The target, a PH domain-containing protein from Gammaproteobacteria, had this sequence: MIDQTDKHLKEWVATIEDNITVSLEAPTDLKDKEQRVIWLYLIDLAEMTPHQESKKSNWRIFLRYLVTVSATPPEEAHRLLGKLLLATLESSEFEVEPEPIPVSLWTAFGIIPRPAFMLRVPLNTKKLDRKSKPVLNLVAHTPQR

The starting design was a 93-residue minibinder: SLAEEIADRFARRYGFNPRYNERNYRFIRRLFRREFRRFGGNIIAAVLAVLRVFQRFIRRHPDRFDAYYRNGYSDSLLTEEMERELERALEAA

Folding the sequences together gives this model.
Amino acid sequence: MIDQTDKHLKEWVATIEDNITVSLEAPTDLKDKEQRVIWLYLIDLAEMTPHQESKKSNWRIFLRYLVTVSATPPEEAHRLLGKLLLATLESSEFEVEPEPIPVSLWTAFGIIPRPAFMLRVPLNTKKLDRKSKPVLNLVAHTPQR
Amino acid sequence: SLAEEIADRFARRYGFNPRYNERNYRFIRRLFRREFRRFGGNIIAAVLAVLRVFQRFIRRHPDRFDAYYRNGYSDSLLTEEMERELERALEAA
């Protein structure tokens, strides 16, 4: 379940950038300045987006991963993070949480704040095709905001 | 550039296609260029700022952004008033 999601994400990252270490551990400053690491750190589970049909919504769990990059020079880390963000926007599967990463999270890791974003990954999704099918009743009747 | 690609993909993800919705597409691209300047080229910060405002906006206007349920594209997902609303929200952020 979570381990399969971890594997799925690591495979997804491999399609974006070759020859890079992908770590599921909490991000740290690198000992080896020549190393490049993409950190995918699982923060917690989140339940349900509000944009679902209220009656027909299946219970959904999303995993929240902190995405950040360690690389030298800093421009390389920024480039890689931007590629990851672009790939997320191209994906129908993942979402970006746009809220700022709390400074307290960085303090808990023992590192200073750095460029990062939060990734939402579905754990158990309704069996939807990669292209959602139209639901005419939903279009004709949108009950909430 | 990577910044321009991100802005393009953001727009397309939310149904703003230059072939079918050119006015709104240009508007979204203009918002991104403004934010890229505001954040001094910090692409991630700029994108997250736009996304935060835009996601709140989508929640207030769900009928406009459910293009899959309408089985097509809208000529205009955003009215001029909505565009001004987005600009004001971004300025306040």
């Amino acid at each position: 379940m979570i381990d399969q999601t971890d594997k799925h994400l690591k495979e997804w990252v491999a399609t974006i950038e070759d020859n890079i270490t992908v770590s599921l551990e909490a991000p740290t400053d690198l000992k080896d300045k020549e190393q490049r690491v993409i950190w995918l750190y699982l923060i917690d589970l989140a339940e349900m987006t509000p944009h679902q049909e209220s009656k027909k919504s299946n219970w959904r769990i999303f995993l929240r991963y902190l995405v950040t990059v360690s690389a030298t020079p800093p421009e390389e880390a920024h480039r890689l993070l931007g590629k990851l963000l672009l790939a997320t926007l191209e994906s129908s599967e993942f979402e970006v949480e746009p809220e700022p990463i709390p400074v307290s999270l960085w303090t808990a890791f023992g590192i200073i704040p750095r460029p990062a974003f939060m990734l939402r990954v579905p754990l158990n999704t309704k069996k939807l095709d990669r292209k959602s099918k139209p639901v005419l009743n939903l279009v004709a009747h949108t009950p909430q905001r | 550039s990577l910044a321009e690609e991100i802005a393009d993909r953001f727009a397309r993800r939310y149904g703003f296609n230059p072939r079918y919705n050119e006015r709104n597409y240009r508007f979204i691209r203009r918002l991104f260029r403004r934010e890229f300047r505001r954040f001094g080229g910090n692409i991630i910060a700029a994108v997250l700022a736009v996304l935060r405002v835009f996601q709140r906006f989508i929640r207030r206007h769900p009928d406009r952004f459910d293009a899959y349920y309408r089985n097509g594209y809208s000529d205009s997902l955003l009215t001029e008033e909505m565009e001004r609303e987005l600009e004001r929200a971004l300025e306040a952020a």

The site combined a target helix bearing Leu81, Leu85, Leu86 and Leu89, a loop running through Val96 and Pro98, and Phe117 on a strand. The binder faced it with helices 1 and 3. Every structure and binding effect here was computed, and none was measured.

The first mutant, E5L/I44Q/D66N/N71I, was predicted to weaken binding sharply, and no reliable complex emerged. Glu5 had rested against the target's Leu86, and Ile44 against its Leu81 and Leu85. A polar glutamine between those leucines was a plausible cause, though not an isolated one.

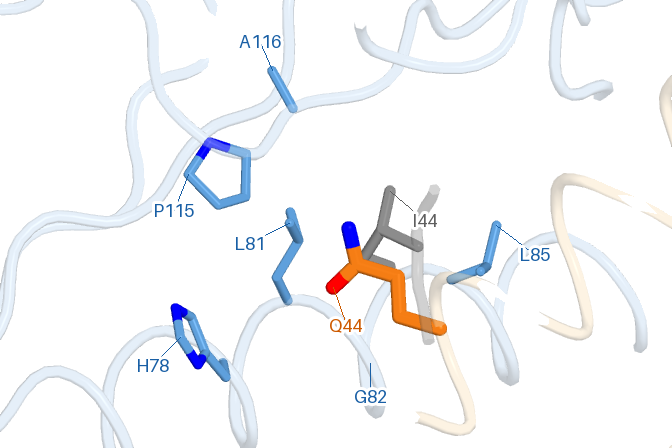
I44Q by the target's Leu81 and Leu85, with the old side chain gray, the new one orange and target residues blue. In every panel, a dashed line is a polar contact in that particular model; only those that persist from model to model count as bonds in the text.

With L51T alone, computed binding fell steeply. Leu51, in helix 3, had packed against the target's Val96 and Pro98. The short, branched threonine probably could not reach that loop, and the binder found no dependable placement.

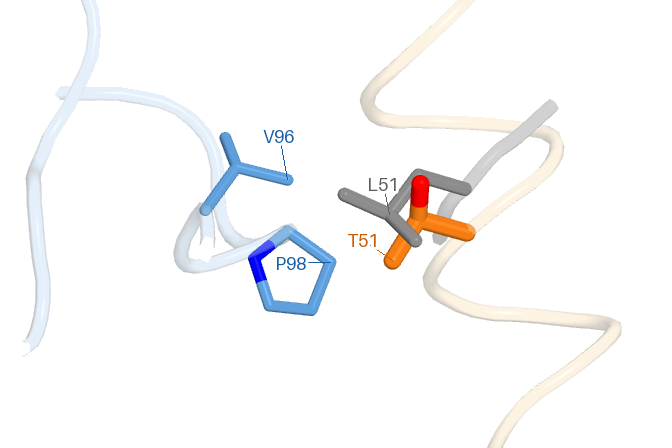
L51T beside the target's Val96 and Pro98.

R9V/Y68K was predicted to weaken binding greatly, leaving the complex uncertain. Arg9 in helix 1 had touched the target's Leu86 and formed a salt bridge with its Glu90, which valine cannot do. Tyr68 had no steady target contact, but replacing it might have disturbed the binder's fold.

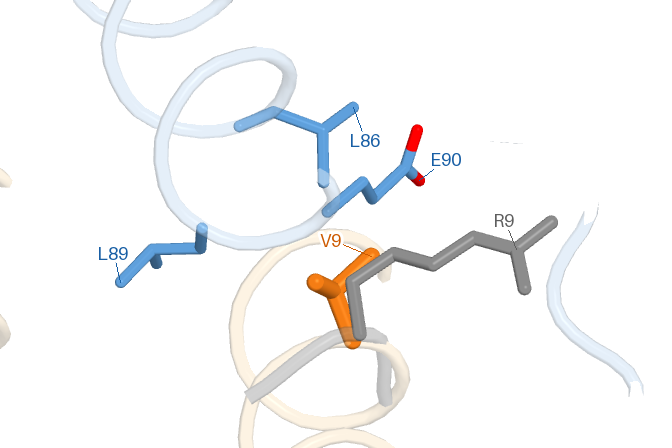
R9V with the target's Leu86, Leu89 and Glu90.

Computed binding went up with L48Q, which became the running best. Leu48 had leaned on the target's Phe117, whereas Gln48 lay against its Pro98 and hydrogen-bonded to its Glu99 backbone. The binder shifted, bringing Ile6 onto the target's Leu85 and Ile44 onto its Phe117, while Arg52 and Gln55 lost some loop packing. An amide apparently suited the loop's exposed backbone.

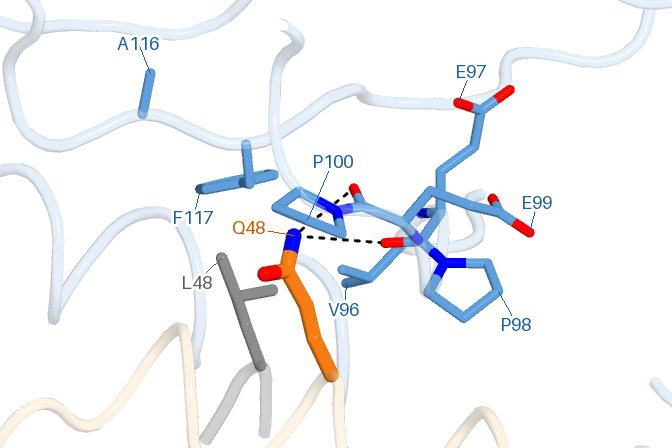
L48Q near the target's Pro98, Glu99 and Phe117.

R19Q/Y20F/Y73L/D75T, all in binder loops, was predicted to weaken binding and was set aside. The binder moved, and both Tyr20's packing on the target's Arg145 and Arg19's faint contact with its Gln144 disappeared, perhaps explaining the decline. Positions 73 and 75 made no lasting contact before or after.

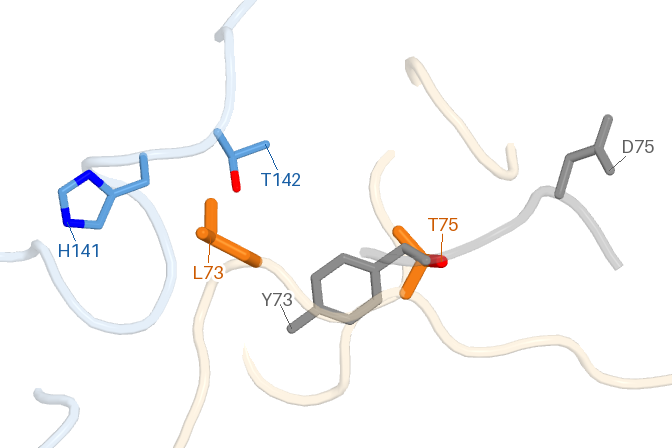
Y73L/D75T near the target's His141 and Thr142, with the old binder laid onto the new pose.

F10L/I43P was predicted to strengthen binding and was carried forward. Phe10 had by then only grazed the target's Leu89, but the smaller Leu10 packed against it, suggesting a better fit. Pro43, like the isoleucine before it, just brushed the target's Leu85. As the binder resettled, Ile44 reached the target's Ala116, and Val47 traded its Leu85 for its Leu89.

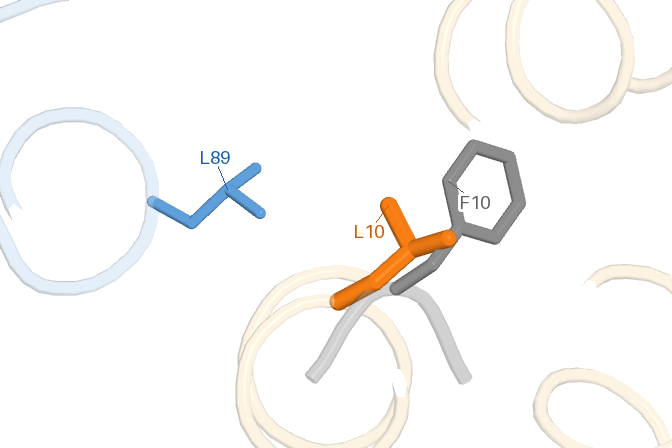
F10L beside the target's Leu89.

With L51Q/Q55N, computed binding rose, giving a new running best in a shifted position. Gln51 kept leucine's contact with the target's Pro98 and exchanged packing on its Val96 for a hydrogen bond to that residue's backbone. Unlike threonine, glutamine presumably had the length to do both. Asn55 only skimmed the target's Pro98 and Leu138, where Gln55 had packed, so Gln51 seemed the likelier contributor.

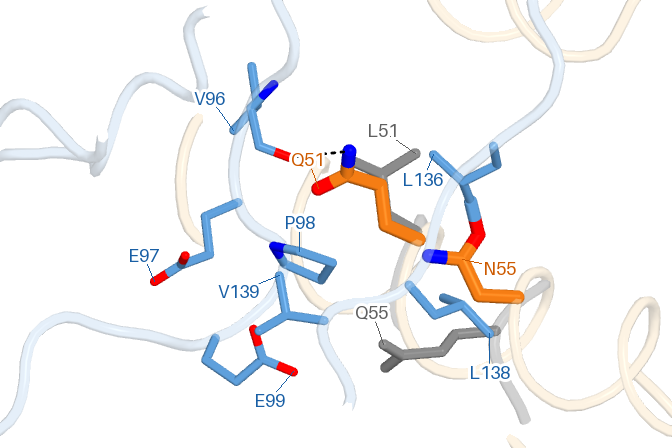
L51Q/Q55N with the target's Val96, Pro98 and Leu138.

Q48N/Y68K sent computed binding far down, with no trustworthy complex. Gln48 had been hydrogen-bonding to the target's backbone at both Glu97 and Glu99, and asparagine, one carbon shorter, may have fallen short. However, Y68K had also appeared in an earlier collapse and could have been responsible.

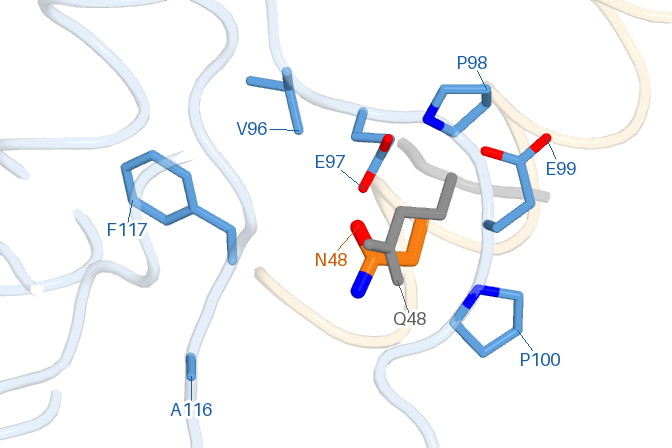
Q48N by the target's Glu97, Pro98 and Glu99.

For R13K/P43I/Q48L/N55Q, the prediction was much weaker binding and no settled placement. Arg13 had hydrogen-bonded to the target's backbone at Thr88, Leu89, Ser91 and Phe94, a network lysine would struggle to match. The other replacements restored starting residues, removing Pro43 from the target's Leu85 and the Gln48 amide from its loop. The losses could not be separated.

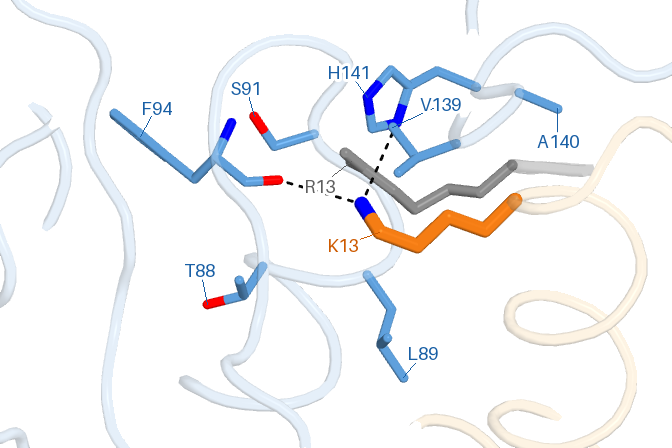
R13K with the target's Thr88, Leu89, Ser91 and Phe94.

R9A/R34E/I44V/M82D was predicted to strengthen binding and took over as the running best. Ala9 gave up the target's Leu86 and the salt bridge to its Glu90, keeping only Leu89, so that bridge was evidently dispensable. Val44 held the target's Leu81 and Phe117 but released its Ala116. Leu10 regained packing on the target's Leu89, and Val47 on its Leu85, so smaller side chains may have let the helices sit closer. Positions 34 and 82 stayed off the interface.

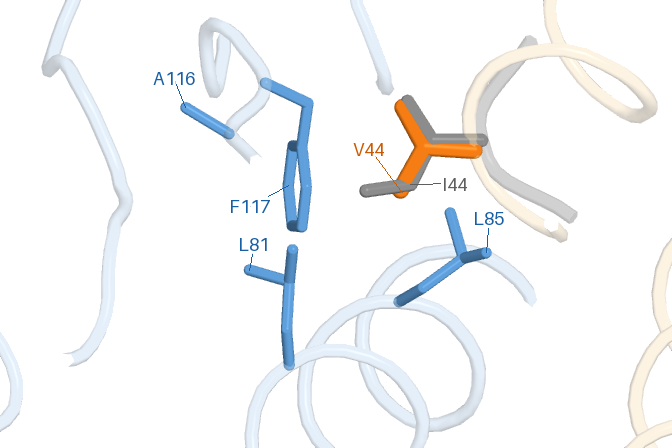
I44V among the target's Leu81, Leu85, Ala116 and Phe117.

Computed binding hardly moved with V44I/D66N, and the running best stayed. Ile44 recovered the target's Ala116, but Leu10 and Val47 lost the packing they had just gained, perhaps an even trade. Position 66 had no steady contact in either form.

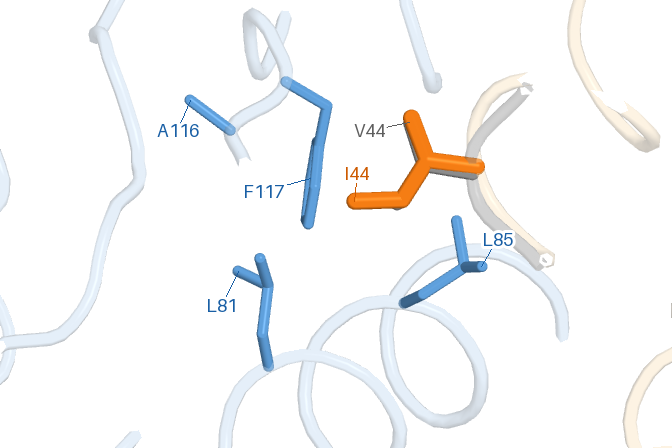
V44I among the target's Leu81, Leu85, Ala116 and Phe117.

Q48D/I58S was predicted to weaken binding severely, and the complex became unreliable. Aspartate is shorter than Gln48, cannot donate hydrogen bonds from its side chain, and would bring negative charge near the target's Glu97 and Glu99. Ile58 had no steady target contact, though it may have supported the fold.

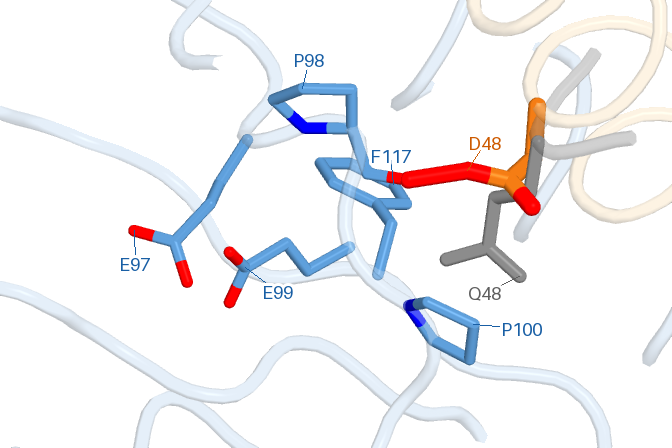
Q48D by the target's Glu97, Pro98 and Glu99.

Under L10R/P43E, computed binding dropped heavily and no convincing placement remained. Leu10 had sat on the target's Leu89, and Pro43 on its Leu85. Either new charge would probably have been costly to bury against these leucines.

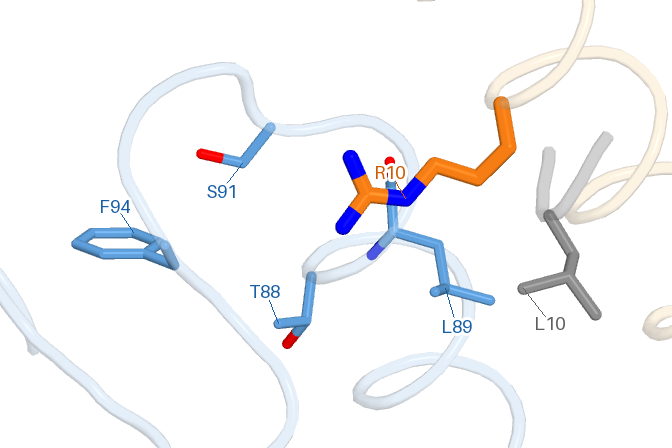
L10R near the target's Leu89 and Phe94, with the mutant laid onto the earlier design's pose.

L10M/R13T left predicted binding about the same and was not adopted. The binder shifted, Met10 only grazed the target's Leu89, and Val47 left its Leu85. Thr13 still packed on the target's Leu89 but made none of arginine's backbone hydrogen bonds. The contacts did not explain why these losses cost so little.

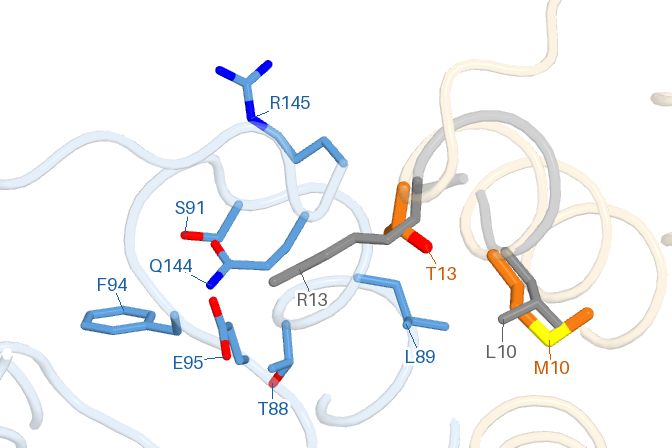
L10M/R13T with the target's Thr88, Leu89, Ser91 and Phe94.

L10I/R13Y/V44E/Q48E was predicted to weaken binding drastically, yielding no credible complex. Glu44 put charge where valine had met the target's Leu81 and Phe117, and Glu48 replaced a hydrogen-bond donor with an acid beside the target's acidic loop. Ile10 and Tyr13 also changed the shape facing the target's Leu89. Any of these could have contributed.

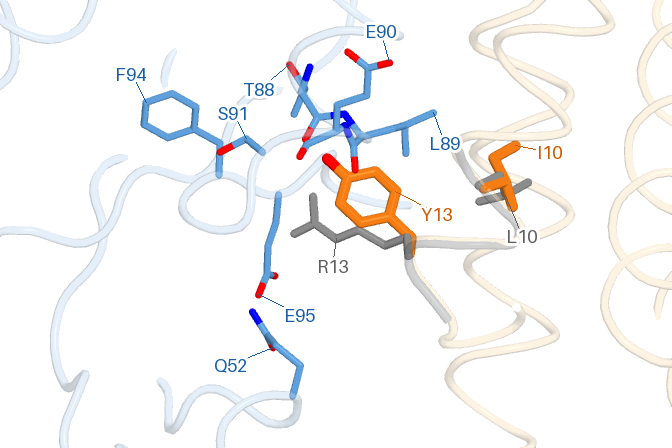
L10I/R13Y near the target's Leu89 and Phe94, with the mutant laid onto the earlier design's pose.

With I6Q/A9W/V44A/Q48L, computed binding went down sharply and the placement was again uncertain. Gln6 made a contact with the target's Leu85 and Leu86 polar, and Trp9 may have crowded its Leu89. Ala44 offered less surface to the target's Leu81 and Phe117, while Leu48 could not reproduce glutamine's hydrogen bonds.

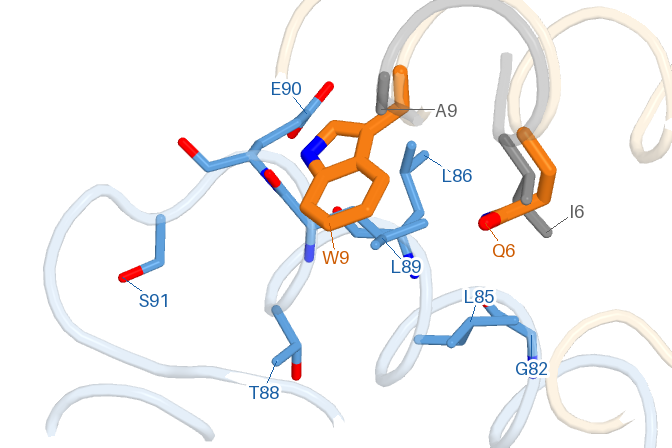
I6Q/A9W near the target's Leu85, Leu86 and Leu89, with the mutant laid onto the earlier design's pose.

The best design overall carried R9A/F10L/R34E/I43P/I44V/L48Q/L51Q/Q55N/M82D. It had a confidently modelled interface and was predicted to bind far more strongly than the start: SLAEEIADALARRYGFNPRYNERNYRFIRRLFREEFRRFGGNPVAAVQAVQRVFNRFIRRHPDRFDAYYRNGYSDSLLTEEDERELERALEAA

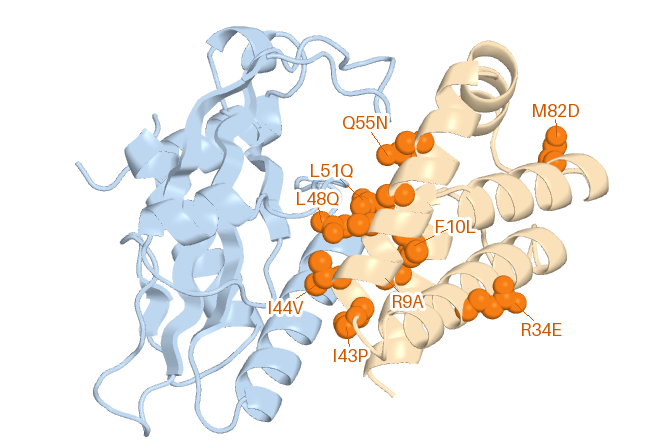
The whole final complex, with the target pale blue, the binder pale orange and side chains that differ from the start as orange spheres.

Against the target's leucine-rich helix and Phe117, the predictions favored modest, nonpolar side chains: the binder's Leu2, Ile6, Ala9 and Leu10 in helix 1, and Pro43, Val44 and Val47 in helix 3, with isoleucine also acceptable at 44. Against the target's loop from Val96 to Glu99, they favored long hydrogen-bond donors that could also lie on Pro98, namely the binder's Gln48, Gln51 and Arg52. Of these, only Gln48 had its benefit shown in isolation. The binder's Arg13 bonded to the backbone at the end of the target helix, although threonine was tolerated there alongside Met10.

The predictions disfavored threonine at binder position 51. Less certainly, since these replacements came in combinations, they disfavored short or acidic residues at 48, polar or charged ones at 6, 10, 43 and 44, tryptophan at 9 and lysine at 68.